Substitution variants of a minibinder against a hydrolase

The target was a hydrolase, possibly a single domain of it, with the sequence: MSNTNARSGVATSKRPVPGEARLSVPVEPTARRGRRARTAVRLICTDLDGTLLDSAGAIRERTLSTLAEAGRAEVAVVGVTGRPVRDTLDLARRYGLTGPVVCGNGAVTVDAGSGRLLDCRGFGPGDAAGILRAVRDAVPGVALGVDSVSGLRLEADFVRLVPDAWSRAAAEGGSAPVDADPVVKILAAHPMLLVDELAAVITSVVGDRVVITRSAGDFLELSAPGVDKGEALRSLAERRGLPLEHTAAVGDMPDDIPMLRAAGLAAAVANAHEDTLRAADIVLPSNDDEGVAALIRLVLPRTAAGEACRI

The starting 70-residue minibinder had the sequence: MLTDEQVESIIQQIEDFFEESANVNPESFRKALERGLSPKEALEEMQAFFEVRFEFLMEKLKREIREALE

In silico complex, binder last:
Amino acid sequence: MSNTNARSGVATSKRPVPGEARLSVPVEPTARRGRRARTAVRLICTDLDGTLLDSAGAIRERTLSTLAEAGRAEVAVVGVTGRPVRDTLDLARRYGLTGPVVCGNGAVTVDAGSGRLLDCRGFGPGDAAGILRAVRDAVPGVALGVDSVSGLRLEADFVRLVPDAWSRAAAEGGSAPVDADPVVKILAAHPMLLVDELAAVITSVVGDRVVITRSAGDFLELSAPGVDKGEALRSLAERRGLPLEHTAAVGDMPDDIPMLRAAGLAAAVANAHEDTLRAADIVLPSNDDEGVAALIRLVLPRTAAGEACRI
Amino acid sequence: MLTDEQVESIIQQIEDFFEESANVNPESFRKALERGLSPKEALEEMQAFFEVRFEFLMEKLKREIREALE
Repeated sequence: MSNTNARSGVATSKRPVPGEARLSVPVEPTARRGRRARTAVRLICTDLDGTLLDSAGAIRERTLSTLAEAGRAEVAVVGVTGRPVRDTLDLARRYGLTGPVVCGNGAVTVDAGSGRLLDCRGFGPGDAAGILRAVRDAVPGVALGVDSVSGLRLEADFVRLVPDAWSRAAAEGGSAPVDADPVVKILAAHPMLLVDELAAVITSVVGDRVVITRSAGDFLELSAPGVDKGEALRSLAERRGLPLEHTAAVGDMPDDIPMLRAAGLAAAVANAHEDTLRAADIVLPSNDDEGVAALIRLVLPRTAAGEACRI
Repeated sequence: MLTDEQVESIIQQIEDFFEESANVNPESFRKALERGLSPKEALEEMQAFFEVRFEFLMEKLKREIREALE
């Protein structure tokens, strides 16, 4: 039996998915071109866990220096993660990272250095407050929580219903929802209703304003419609005045696929899920072998300071 | 001096790289043509991509050898 498997972290059995991406490479002078010039990448959007971060959850020192090289070459590298805002800012602070970072799979964008909100596609404060009121009015006894830019806020009744997973966060972040902050997601649980019953009632009241998912079967998560990593990449490119052809994306899991499909160049690390590998134009070394650093070196202009790896 | 185990590990990493390249390079050429590159530009892109991957392998192996000899 062959020991080569599509899931072994080497892309030996996978075909990359076609894309619209172009690589910036050292090329001959324009004298031989009969076609449009290659498109330089100016924005790289990267997932964090399993992609930029190694298996130990760290950014390796050489990858950090390569991120600095990208900055000097005016190639923006932006993290796009499912992590909450607080976790993402803690990571950024640990490594001295600055600039925009996208949290909650596209729900919010914050400045990594200051924590200031730059963009919100989650629930605005008025929208979240309205949803919370509508759910509470419709579902007597519902217990609620809010994951917001400023932190996780859980009602005491919610903590009692789902204690182990959330009790530490409630102790650190307070006990009541904060309605003034932009909201990444709303949490709902009920002592008497089954999660499917609770979901049905919430859907009847606010269904067109939320997307409902079931977490571990014990409570519901309510997210804003249209939030995904692909929309985050489009928004980042638009704010920079960049056509999508000037963007690259790299990820490892299926929730990265919208970002890969939006980008001009789609990349996957070798440890990626089979579907994500299939969506990519190129396959990079694994997260443990500095795959994101390889992407950066592939797309950097040859004149970048510090002698970026030539293509 | 490197141990026999260390030498075999290095050899295995080199073998794995070339196996991966055999699966990736043909599709990279096809995908580059689909993006609108000329055949010459597609080959240059394949070469650039191979060179970056190979350089990363060599940097990793040089580091491992340096650490093993300390």

All structures and binding outcomes described here were computed by a model, and none was measured.

1. With p.Asn23Glu in binder helix 1 and p.Glu59Asp in helix 2, predicted affinity rose sharply over the starting design. Position 23 had no stable target contact before or after. Glu59 had formed salt bridges with target Arg62 and Arg297, whereas the shorter Asp59 paired with Arg62 alone. The binder also shifted, bringing its Lys31 against target Ala280. The shorter acid may have allowed a better seating, but neither swap could be credited separately. This variant became the baseline.

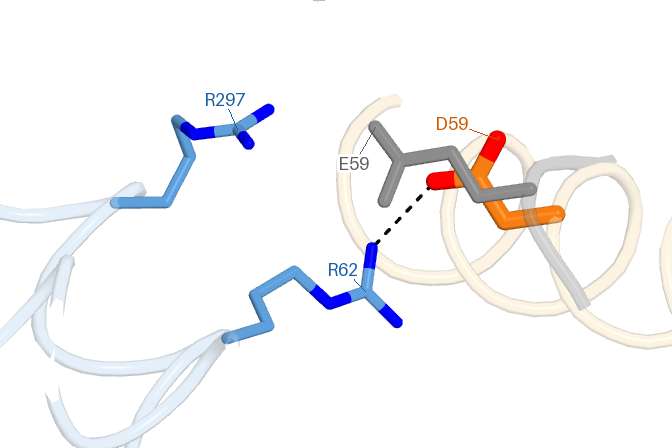
Swap p.Glu59Asp, with the old side chain in gray, the new one in orange, and target Arg62 and Arg297 in blue. These views use one predicted model apiece and draw its polar contacts as dashes; a bond that most other predictions lack is treated as absent in the text.

2. The swap p.Asp59Leu made the design much less likely to bind, by the model. Asp59 had paired with Arg62 on a target helix, and with leucine there the binder could not be placed reliably. Leucine is similar to aspartate in shape but uncharged, so loss of the salt bridge was the probable cause. Asp59 was kept.

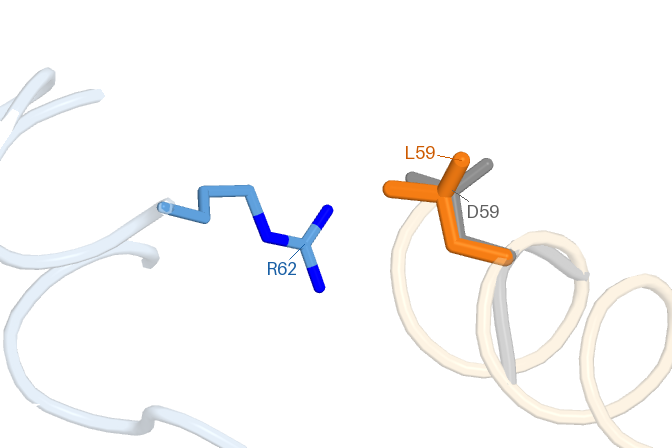
Swap p.Asp59Leu, overlaid on the baseline pose beside target Arg62.

3. When p.Val24Leu was combined with p.Val52Phe, predicted affinity fell steeply. In the baseline, Val24 of helix 1 rested on target strand residue Val283, and Val52 of helix 2 lay against the target helix at Ala294 and Arg297. The variant gave no dependable bound arrangement. Both swaps added hydrophobic bulk, which suggested crowding at one site or both. Neither was retained.

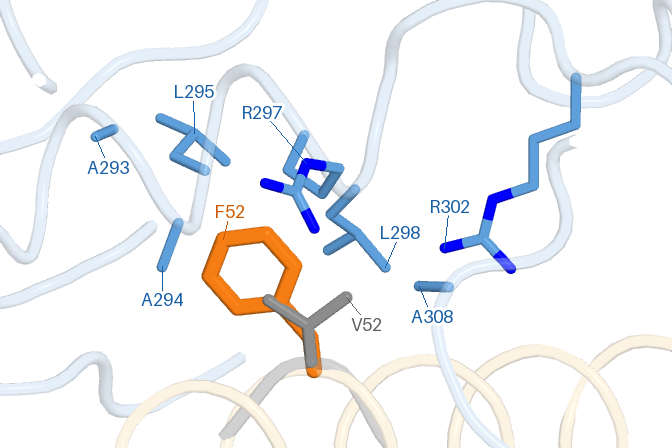
Swap p.Val52Phe, overlaid on the baseline pose near target Ala293, Ala294, Arg297 and Leu298.

4. A variant carrying p.Val24Tyr and p.Phe56Glu was, by the model, far less likely to bind. Val24 had touched target Val283, while Phe56 of helix 2 had covered target Arg62, Glu290, Ala293 and Ala294. The variant's position on the target was uncertain. Glutamate would replace a ring with a negative charge close to target Glu290, although the bulky tyrosine may also have contributed. The baseline was unchanged.

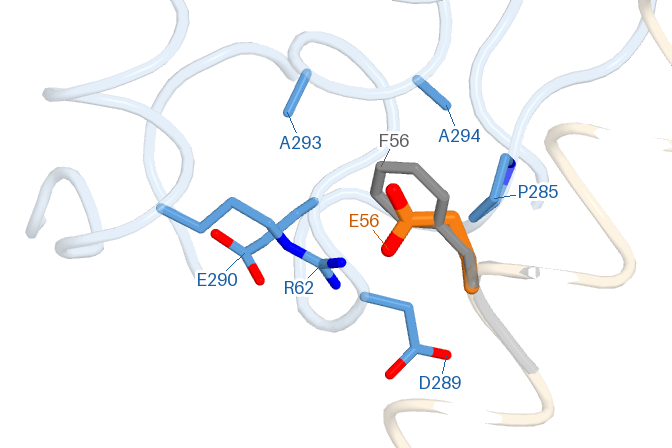
Swap p.Phe56Glu, overlaid on the baseline pose near target Arg62, Glu290, Ala293 and Ala294.

5. The swap p.Glu45Phe, in helix 2, produced a large rise in predicted affinity. Glu45 had only grazed target Leu265, but Phe45 nestled among target Leu265, Ile282, Leu298, Cys309 and Ile311. Filling this nonpolar patch with a ring, in place of a charge that is costly to bury, probably explained the gain. As the binder moved, its Arg35 formed a hydrogen bond to the backbone of target Ile311, and its Leu37 met target Arg310 and Ile311. In exchange, binder Lys31 lost its hydrogen bond to the target Arg278 backbone and its contact with Ala280, and binder Phe49 left target Leu284. This variant became the baseline.

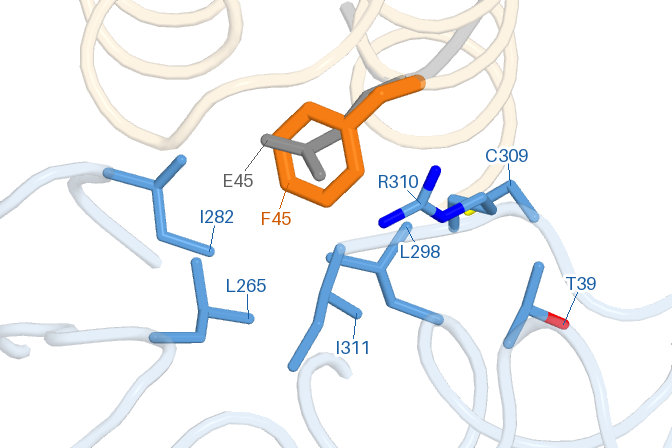
Swap p.Glu45Phe, with target Leu265, Ile282, Leu298, Cys309 and Ile311.

6. After p.Leu37Met, in the loop between the binder's helices, predicted affinity dropped markedly. Leu37 had leaned on target Arg310 and Ile311, whereas Met37 found no lasting partner. The pose changed, binder Arg35 lost its hydrogen bond to target Ile311, and binder Glu41 lost its packing and salt bridge with target Arg310. The branched, less flexible leucine may have held this target loop within reach of both. Leu37 was kept.

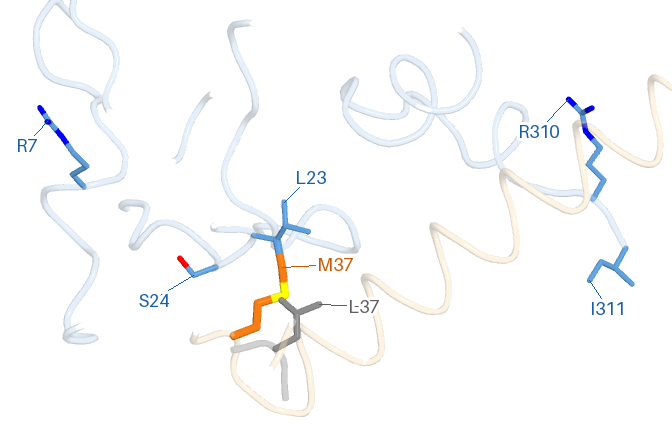
Swap p.Leu37Met, with target residues including Arg310 and Ile311.

7. Together, p.Phe45Asn and p.Phe56Tyr left the design much less likely to bind in the model. Phe45 had filled the nonpolar patch around target Ile282, and Phe56 had lain over target Ala293 and Ala294. No reliable complex was obtained for the variant. Small, polar asparagine seemed a poor match for the patch, but the effect of the tyrosine hydroxyl could not be judged separately. Both swaps were dropped.

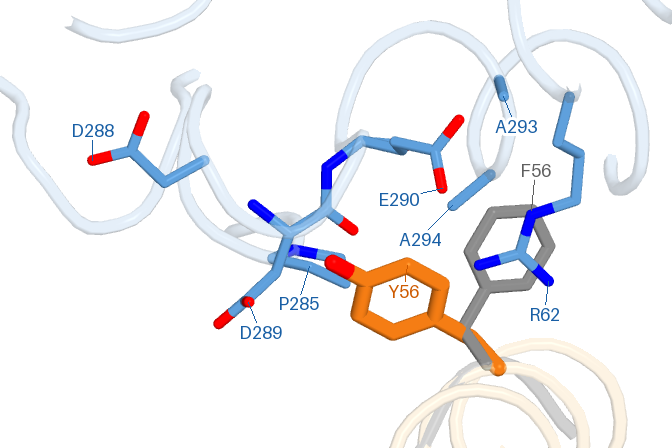
Swap p.Phe56Tyr, overlaid on the baseline pose near target Arg62, Asp289, Glu290 and Ala293.

8. With p.Phe45Val and p.Ala48Glu, both in helix 2, predicted affinity fell a long way. Phe45 and Ala48 had both touched target Cys309, and the model could not settle on a placement for the variant. Valine, though hydrophobic, was perhaps too short to fill the space left by the ring, while glutamate brought charge next to a nonpolar surface. Either could have been responsible, and the baseline stood.

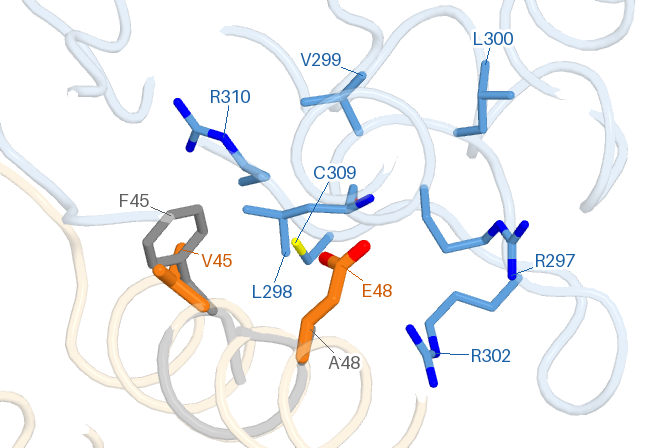
Swaps p.Phe45Val and p.Ala48Glu, overlaid on the baseline pose near target Leu298, Arg302 and Cys309.

9. The helix 1 swap p.Glu27Leu made binding far less likely, according to the model. Neither side chain made a persistent contact with the target, although the binder's position shifted. The contacts did not explain this result. Glu27 was kept.

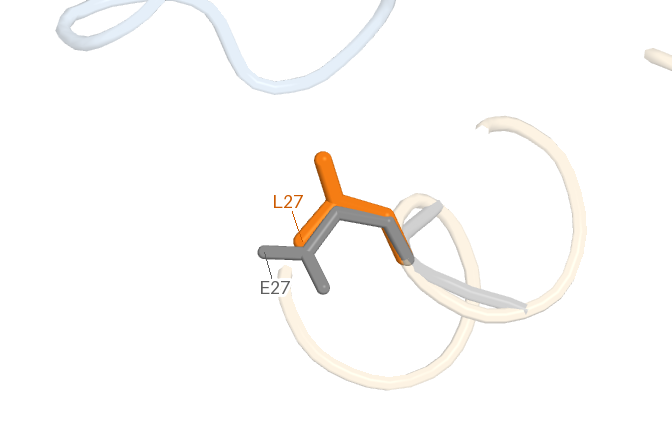
Swap p.Glu27Leu, with the baseline binder overlaid on the new pose and no target residue near enough to draw.

10. For p.Ser28Gly, also in helix 1, the model gave a large fall in affinity. Ser28 had brushed target Asp281 and Ile282, and Gly28 brushed only Asp281. In the altered pose, the hydrogen bond from binder Arg35 moved from the backbone of target Ile311 to that of Gly264, and binder Leu37 parted from target Arg310 and Ile311. Glycine may have loosened the helix leading into the binder's loop. The swap was not retained.

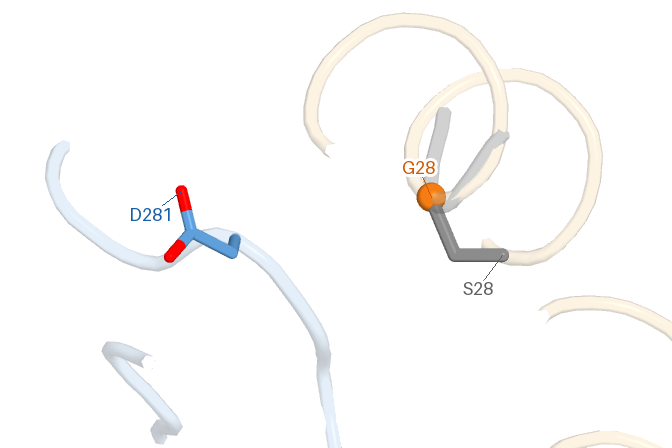
Swap p.Ser28Gly beside target Asp281, with the baseline binder overlaid on the new pose.

11. At the same position, p.Ser28Gln lowered predicted affinity, though less than glycine had. Where serine had made only glancing contact, glutamine formed a hydrogen bond to the backbone of target Asp281. However, the binder shifted, its Lys31 and Arg35 stopped packing against that aspartate, and the Arg35 salt bridge to it broke. The longer side chain apparently cost its neighbours more than it gained. Ser28 was kept.

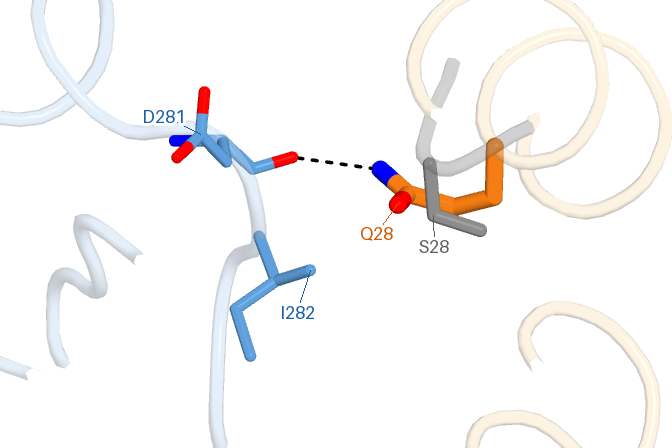
Swap p.Ser28Gln, with target Asp281 and Ile282.

12. The p.Val52Ile variant was less likely to bind, by the model. Isoleucine touched target Ala294, Arg297 and Leu298, just as valine had, but the pose moved and binder Arg35 lost its packing against target Asp281. There may have been little room for an extra methyl group between the binder and target helices, a reading consistent with variant 3. Val52 stayed in the baseline.

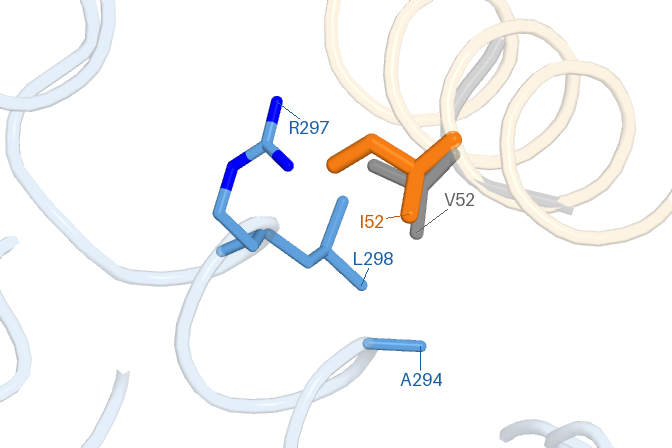
Swap p.Val52Ile near target Ala294, Arg297 and Leu298, with the baseline binder overlaid on the new pose.

13. Introducing p.Phe49Met into helix 2 caused a steep fall in predicted affinity. Phe49 had spanned Ile282 and Val283 on a target strand and Leu298 on the adjacent helix, and with methionine no trustworthy pose emerged. Since methionine is also nonpolar, the site appeared to need the breadth or rigidity of the ring. Phe49 was kept.

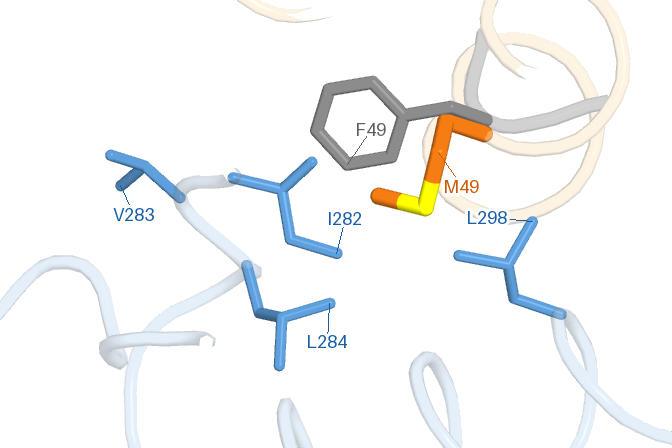
Swap p.Phe49Met, overlaid on the baseline pose near target Ile282, Val283, Leu284 and Leu298.

14. With p.Phe56Asn, the model rated binding as much less likely. The ring had covered target Ala293 and Ala294 and lain against Arg62 and Glu290, whereas the variant had no well-defined place on the target. Unlike variants 4 and 7, this one isolated position 56, and it suggested that a small amide could not replace that broad packing surface. The baseline was unchanged.

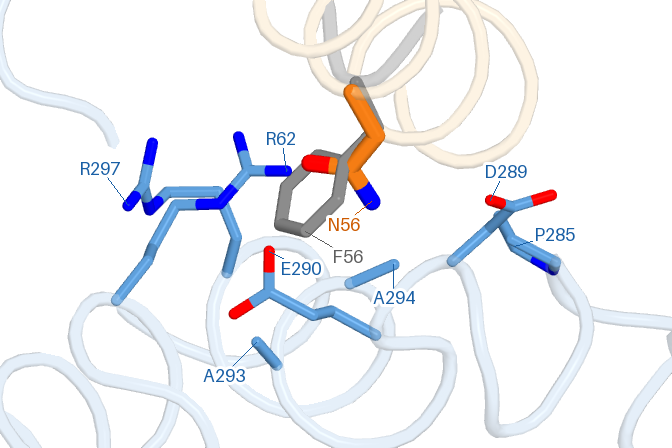
Swap p.Phe56Asn, overlaid on the baseline pose near target Arg62, Glu290, Ala293 and Ala294.

15. The pair p.Lys31Arg and p.Phe45Asp greatly reduced predicted affinity. Lys31 had rested against target Asp281, while Arg31 only skimmed target Arg278, Ala280 and Asp281. Asp45 gave up the nonpolar patch for a salt bridge with the target's Arg35. As the pose shifted, the binder's own Arg35 lost its hydrogen bond to target Ile311, and binder Leu37 left target Arg310 and Ile311. This resembled a reversal of variant 5, although a contribution from Arg31 could not be excluded. Neither swap was retained.

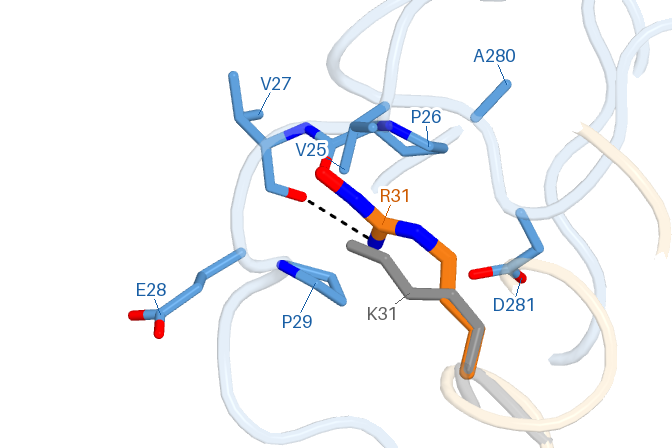
Swap p.Lys31Arg near target Val25 to Pro29, Ala280 and Asp281, with the baseline binder overlaid on the new pose.

16. Following p.Phe56Val, predicted affinity fell sharply. Without the ring over target Arg62, Glu290, Ala293 and Ala294, the binder could not be positioned with any certainty. Valine preserved nonpolar character but probably lacked the reach to cover this surface, so size seemed to matter here, as in variant 14. Phe56 was kept.

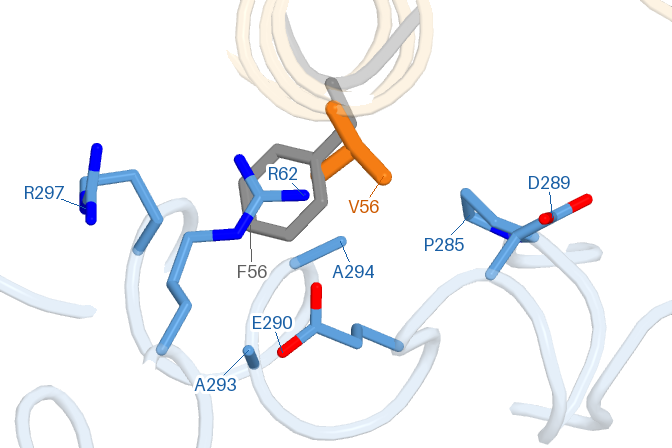
Swap p.Phe56Val, overlaid on the baseline pose near target Arg62, Glu290, Ala293 and Ala294.

The best design overall was variant 5, which carried p.Asn23Glu, p.Glu45Phe and p.Glu59Asp. Its interface was modelled with confidence, and its predicted affinity was far above that of the start. Its sequence was: MLTDEQVESIIQQIEDFFEESAEVNPESFRKALERGLSPKEALEFMQAFFEVRFEFLMDKLKREIREALE

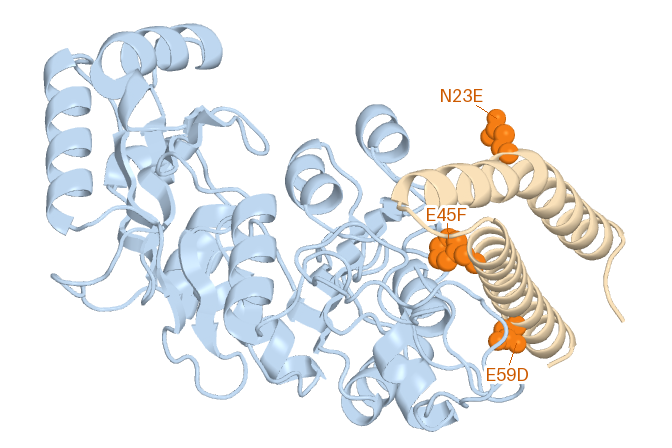
The whole final complex, with the target in pale blue, the binder in pale orange, and side chains differing from the start as orange spheres.

The predictions favored a hydrophobic face on binder helix 2, with phenylalanine at 45 in the patch around target Leu265, Ile282 and Ile311, at 49 over target Ile282, Val283 and Leu298, and at 56 over target Ala293 and Ala294. Compact valine was preferred at 52. Binder Val24 and Ala48 also contacted the target, but were changed only alongside other swaps.

Around this face, the model favored Leu37 against the target loop at Arg310 and Ile311, and an acid at 59 facing target Arg62. Binder Arg35, Glu41, Glu51, Glu55 and Lys60 formed further salt bridges with target Asp281, Arg310, Arg302, Arg297 and Asp289, respectively, though none was varied. Serine was preferred at 28 and, for unclear reasons, glutamate at 27. The predictions argued against smaller or polar replacements for the interface phenylalanines, extra bulk at 52, methionine at 37 and a nonpolar residue at 59.